# A minibinder against an RmlD-like domain from Paenibacillus

The starting design is a 79-residue minibinder that lays its first helix, a loop and the start of its third helix against an RmlD-like substrate binding domain-containing protein from Paenibacillus. Nothing here was measured: all structures and effects on binding are computed predictions.

Target sequence: MTAKERALRVIVTGTEGELGNTLVYGTNEPGIAVLGFSRSGMDVNDLEHCRQVVKRYQADAVIHCEPALPIRNVALAANEFGAKLVYVIQGDASEAEKEIGPLAHRAYIVQLDRELAHSPEPNKELSTFLVRLVLTDNYGLYQLSASGELAWHAFKQHKTWRSSVR

Starting binder: MSDFDPGGYSEARAERLFEVFLDDIRELADGDEELVEEVKRDFVELAANRKIFADEILAYIRRLARLIRRGQHPFLALR

Co-folded model of the target and the binder:
């Protein structure tokens, strides 16, 4: 897959929300095609539908940015077809990690503080950050604040962190 | 102002998005590459001027397929 490579395909759930809308329409990252689906176009409450969408579009990653929508079926579909997962949350990171189960070691859990999560304006910087995470293997927990602070904690995949180095 | 437009996709993103559907479009066009290029041009213009979901794009392609299968050339035949 090294010659004229196709764009990476990133599925966004929750496109109707402010962050999802900005991910799909407001951010331009070379080499990445961002696919936004309506709630009926990718029904996260229907595992088979999630599987069909992830498979059909050969998704390289899924960004789940609608906290009111369940993650389980999205995570199962992503895991089945080898897609990475970006899971945007406002709540408990340890509970989020348990929810995605075996996919956690290939996932980026992005925890937003309250101010950043409820921003009334489109946030292109956050959207670009989320899309660019997919290009990395720096899986783990990311804690972002409205002040611009970032903390990153790699998920343990063996007995050491930084799974990209041995 | 120029880097923030909630009206649609940038041209570069619209072209990358079209490539996601290119195989579907070619199958529908049944080897008519001139039609494929016309659909690309129309799609890029549409996507630049309105927000659309990927599932809406698929519905558009399927509608076009029905017209093509009936031997109709939607806007090409009328122009």

Binder Y9 rests against target V24 and Y25. Along the first helix, binder R13 and R16 hydrogen-bond to the target backbone, V20 meets target R9 and L35, F21 meets target Y57, and D24 forms a salt bridge with target R56. Binder residues 51–55 run from target N21 and Y25 to the stretch around F37 and S38.

Each variant is compared with the baseline, the best design up to that point, and all changes are in the binder.

## The aromatic contacts and the first helix

Y9→L + F53→L + E56→Q is predicted to be strongly deleterious. Binder L9 keeps target Y25 but loses V24. Where the F53 ring covered target T15, E16, F37 and S38, leucine reaches only T15 and G36, and binder D55 loses its bond to the S38 backbone. Position 56 makes no steady contact either way, so reduced aromatic coverage is the likelier cause.

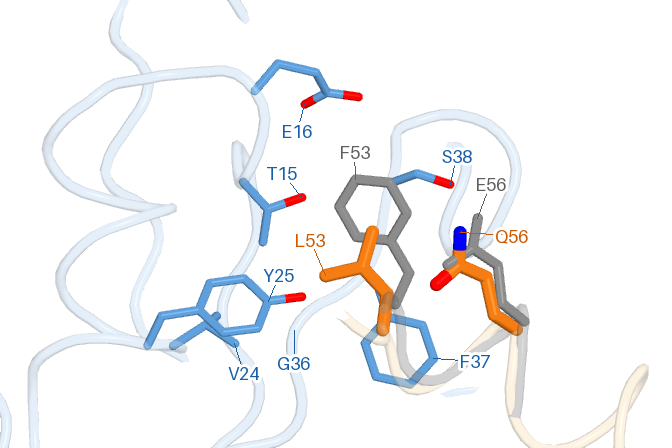
F53→L and E56→Q near target T15, E16, F37 and S38, with old side chains gray, new ones orange and target residues blue. Dashes in these pictures mark polar contacts in a single prediction; the description keeps to bonds found in a majority of the models.

R13→Y + F21→L is computed to be strongly unfavorable, and the binder can no longer be placed with confidence. Tyrosine may be unable to reproduce the bonds from R13 to the backbone of target V24 and T27, while leucine removes the ring that lay against target Y57.

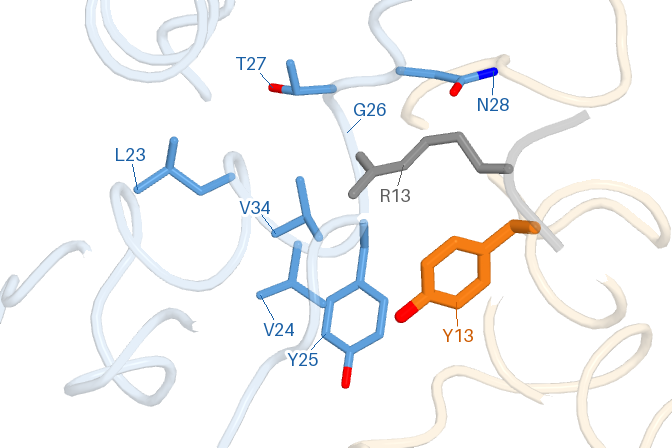
R13→Y beside target V24, T27, N28 and V34.

D3→G + R16→Y + A54→R is also predicted to be highly deleterious, leaving no reliable binding mode. Binder D3 had no lasting contact, but R16 bonded to target N28 and the backbone of E29 and I32. Binder A54 sat against target L35 and F37 with a backbone bond to G36, a close approach that arginine would plausibly crowd.

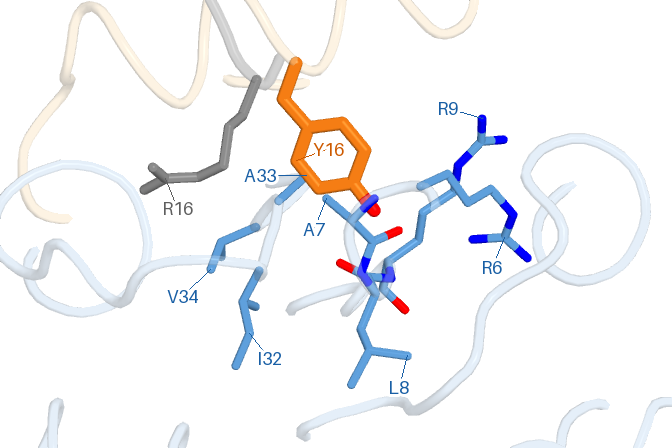
R16→Y near target I32, A33 and V34, with the variant laid onto the earlier pose.

For E19→Y + F21→R + L58→F, the computed effect is very unfavorable, and the placement is uncertain. Binder E19 and L58 only grazed target R9 and R56, respectively. Arginine at 21 replaces the partner of target Y57 and may bring unwelcome positive charge near those target arginines.

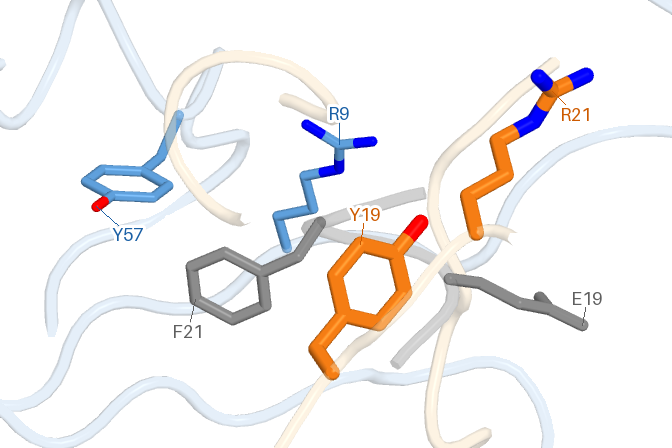
F21→R and E19→Y near target R9 and Y57, with the variant laid onto the earlier pose.

## Binder position 9 and the target helix

S2→D + Y9→Q + E19→D is predicted to be beneficial and becomes the baseline. Binder Q9 leaves target V24 and Y25 for N28, a polar neighbor suited to its amide. Position 2 still has no steady contact, and D19 still only brushes target R9. Binder K51 gains contact with target N21 and L58 with target R56, while R13 loses its backbone bonds and D55 loses target F37. This mixed exchange does not clearly explain the gain.

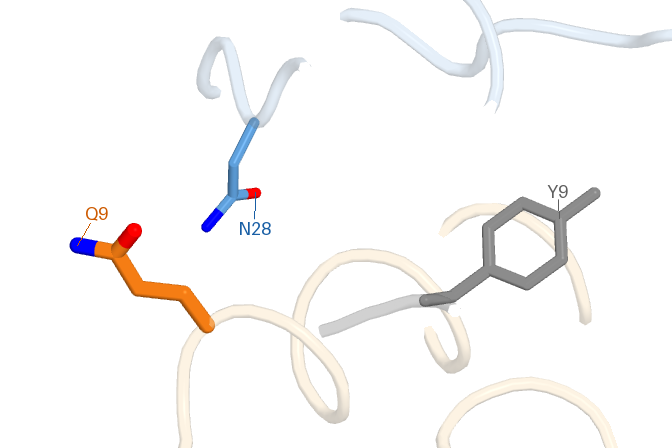
Y9→Q beside target N28, with the old binder laid onto the new pose.

Q9→Y + A12→E + K51→R is computed to be markedly unfavorable. Tyrosine trades target N28 for Y25, and binder E12, like the alanine, scarcely reaches N28. Binder R51 keeps the hydrogen bond to target N21 but no longer nestles against it, perhaps because its head group is broader than lysine's. Binder F53 loses target E16, and R13 regains its bond to target V24 without rescuing the variant.

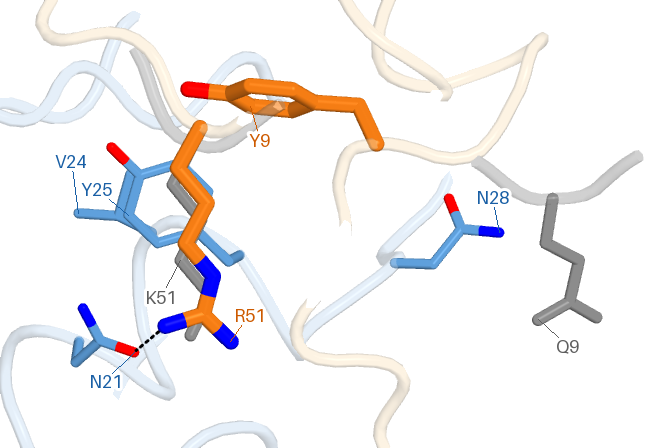
K51→R and Q9→Y near target N21, V24, Y25 and N28.

## The patch around target L35

The prediction for V20→A + K51→R is strongly deleterious. Binder V20 lay against target L35 and Y57; alanine gives up both for contact and a backbone bond with target R9. Binder R51 again fits less closely against target N21. Lost hydrophobic contact may contribute, although binder D55 recovers target F37.

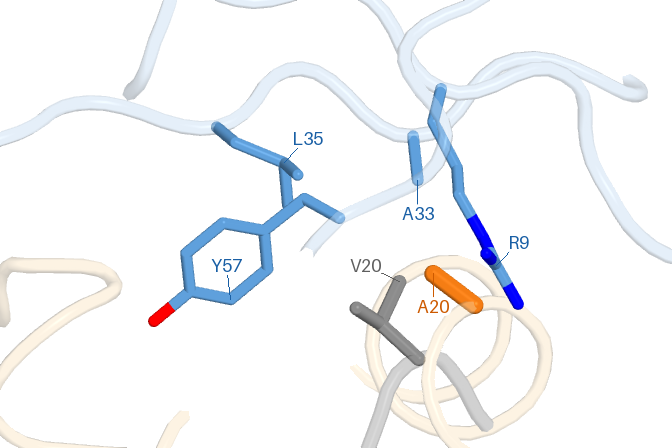
V20→A among target R9, A33, L35 and Y57.

R13→Q + V20→A + F53→L is computed to be very unfavorable. Binder Q13 moves from target Y25 to N28 and bonds to the T27 backbone. Binder A20 again loses target L35 and Y57, and L53 loses target E16 and F37, so two hydrophobic patches thin out together.

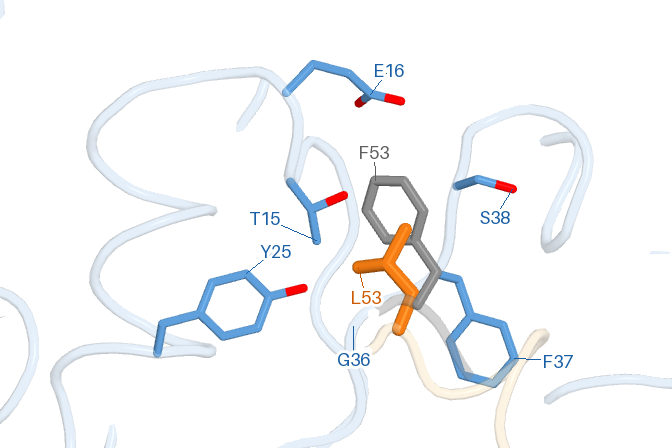
F53→L beside target T15, E16, G36, F37 and S38.

R13→Q + V20→A alone is still predicted to be strongly deleterious, so the loss does not require the change at 53. Binder Q13 makes the same contacts, and A20 touches only target R9. New contacts from binder Q9 to the target V24 backbone, R16 to target A33 and L17 to target L35 evidently do not compensate.

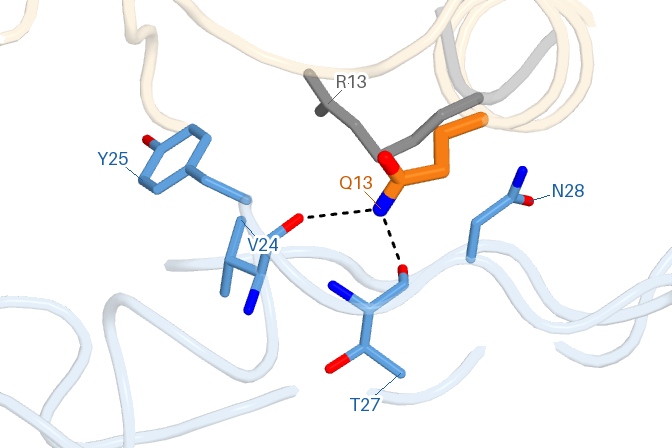
R13→Q near target V24, Y25, T27 and N28.

## Binder residues 51–55

K51→L + I52→V + D55→G is computed to be highly unfavorable, with no dependable pose. Leucine cannot replace the K51 hydrogen bond to target N21, and glycine has no carboxylate to engage target S38. Binder I52 bonded to target Y25 through its backbone, which valine could in principle still do, so the polar losses are the more obvious suspects.

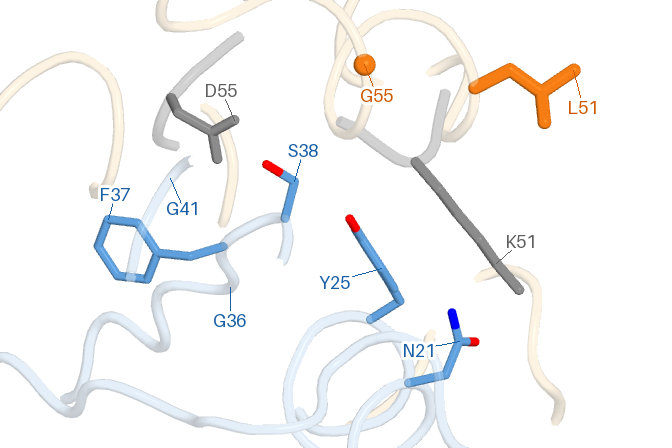
D55→G and K51→L near target N21, Y25, S38 and G41, with the variant laid onto the earlier pose.

F4→E + Q9→Y + D55→E is predicted to be deleterious, though less severely. Binder E55 preserves the bonds to target S38 and the contact with G41, suggesting that a longer acid can reach the same partners. Position 4 gives up target P122 and just skims K124, Y9 returns to target V24 and Y25, and binder V20 loses target Y57. Added contacts with target T27 and L35 do not offset the cost.

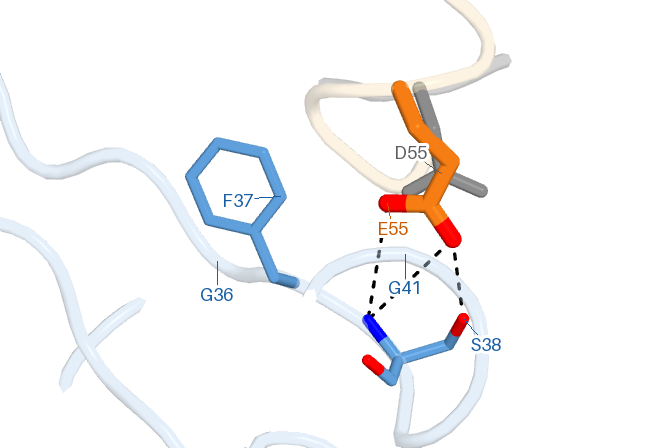
D55→E beside target F37, S38 and G41.

## The target strand and its flanks

R13→Q + L17→V is computed to be strongly favorable and becomes the baseline. Binder Q13 leaves target Y25, bonds to the backbone of I32 and V34, and lies against A33 and V34. An amide both donates and accepts hydrogen bonds, which suits an exposed strand edge. Binder V17 settles on target L35, which leucine hardly reached. Binder Q9 gains a bond to the target V24 backbone and P6 meets target Y25, while peripheral contacts with target Y57, F37 and R56 lapse.

Glutamine at 13 bonded to target T27 when combined with L17 and A20. Its new placement may therefore depend on the valines at 17 and 20.

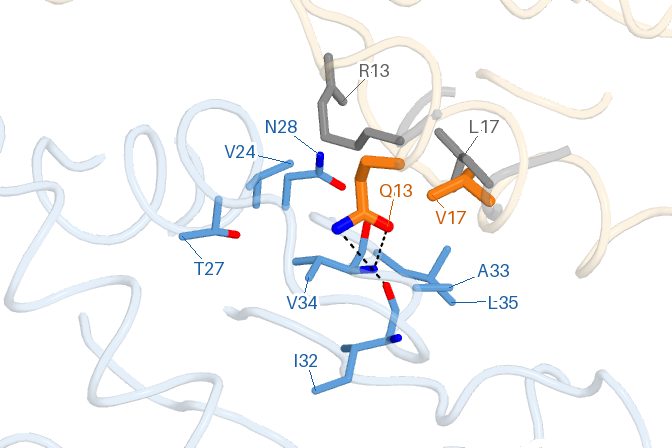
R13→Q and L17→V along target I32, A33, V34 and L35.

On this baseline, V20→A + K51→R + F53→L is predicted to be severely deleterious. Binder A20 keeps target R9 and L35, though with less surface to offer. Binder R51 loosens against target N21, L53 exchanges target E16 for G36, and binder P6 and S10 lose target Y25 and N28. Several small losses of fit may add up.

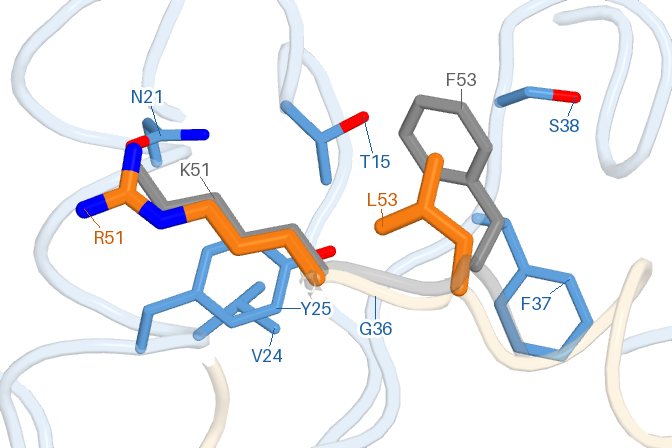
F53→L and K51→R near target T15, N21, Y25 and S38.

Q9→I + V17→I + K51→R gives a strongly unfavorable computed result and an unresolved placement. Isoleucine cannot make the side-chain bonds that tied Q9 to the backbone of target V24 and V34. The extra carbon at 17 may crowd target L35, and arginine again replaces the lysine at target N21.

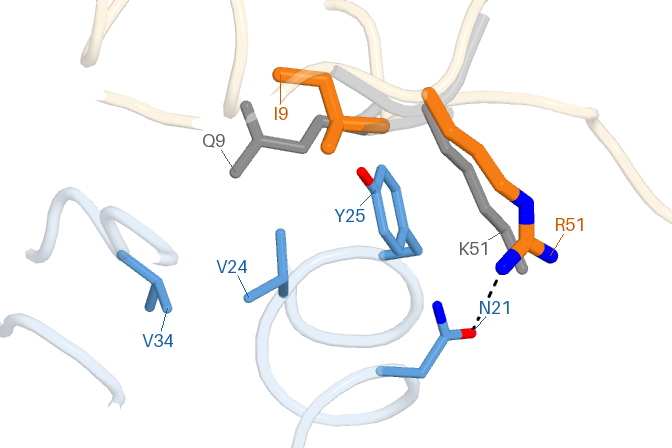
Q9→I and K51→R near target N21, V24, Y25 and V34.

G8→T + Q9→M + Q13→P is predicted to be highly deleterious. Position 8 remains marginal to target Y25. Binder M9 retains only Y25, and P13 leaves the target strand for N28. Both glutamines' backbone bonds vanish, a likely cause, and proline may also distort the helix. Binder P6, S10 and F53 lose contacts as well.

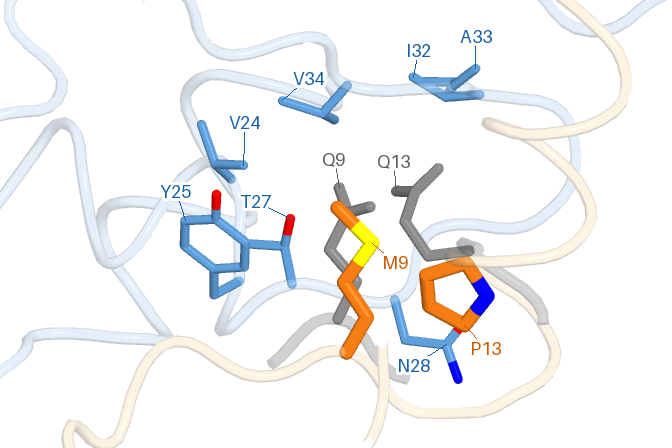
Q13→P and Q9→M near target V24, Y25, N28, I32 and V34.

Q9→V + R16→F + D24→F is computed to be very unfavorable and yields no trustworthy pose. Nonpolar side chains cannot supply the Q9 backbone bonds, the R16 bonds to target N28, E29 and I32, or the D24 salt bridge with target R56.

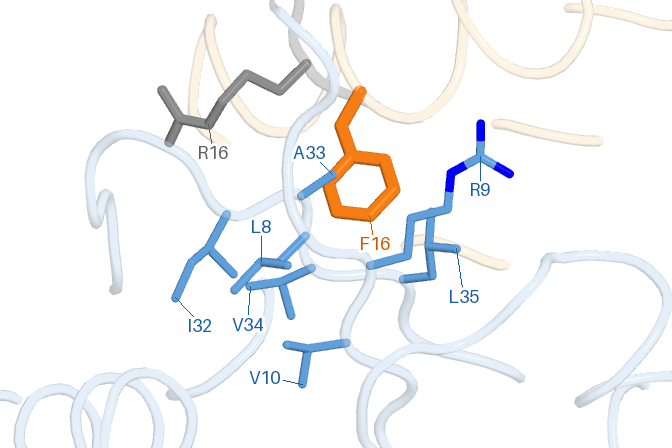
R16→F near target I32, A33 and V34, with the variant laid onto the earlier pose.

With Q9→M + F21→I + D24→Q, the predicted effect is strongly deleterious and the binding mode is again in doubt. Methionine lacks the amide of Q9, isoleucine removes the ring against target Y57, and glutamine lacks the charge that paired with target R56. Any of these could be responsible.

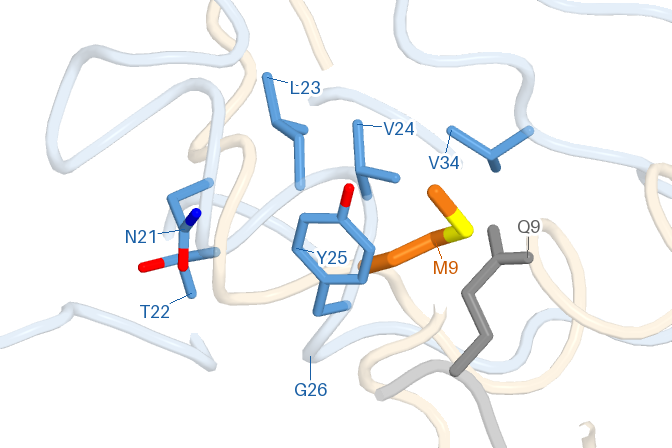
Q9→M near target V24, Y25 and V34, with the variant laid onto the earlier pose.

## The whole interface

The best design carries S2→D + Y9→Q + R13→Q + L17→V + E19→D. Its interface is modelled with confidence, and it is predicted to be far more favorable than the start.

Final binder: MDDFDPGGQSEAQAERVFDVFLDDIRELADGDEELVEEVKRDFVELAANRKIFADEILAYIRRLARLIRRGQHPFLALR

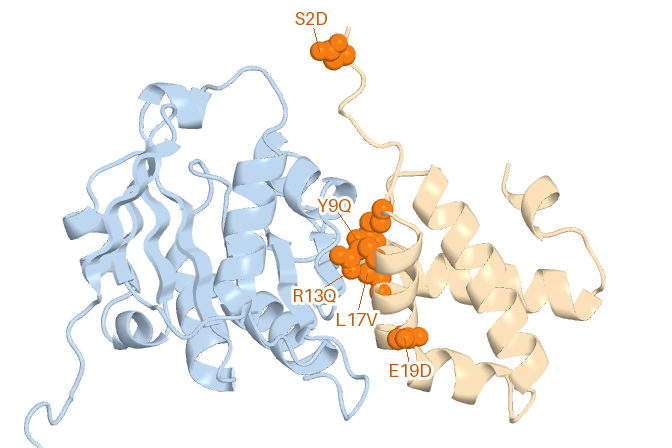
The final complex, with the target pale blue, the binder pale orange and side chains that differ from the start as orange spheres.

The predictions favor a binder that satisfies this target's exposed backbone: glutamines at 9 and 13 for target V24, I32 and V34, and arginine at 16 for the N28–I32 stretch. Target L35 suits compact hydrophobic partners, namely binder V17, V20 and A54. Phenylalanine is favored at 21 against target Y57 and at 53 over target T15, E16 and S38. Lysine at 51 serves target N21, the backbone at 52 serves target Y25, and acids at 24 and 55 serve target R56 and S38.

The predictions argue against nonpolar replacements at these hydrogen-bonding positions, alanine at 20, arginine at 51 and loss of either phenylalanine ring. Because every variant combined changes, these preferences are inferences from recurring patterns.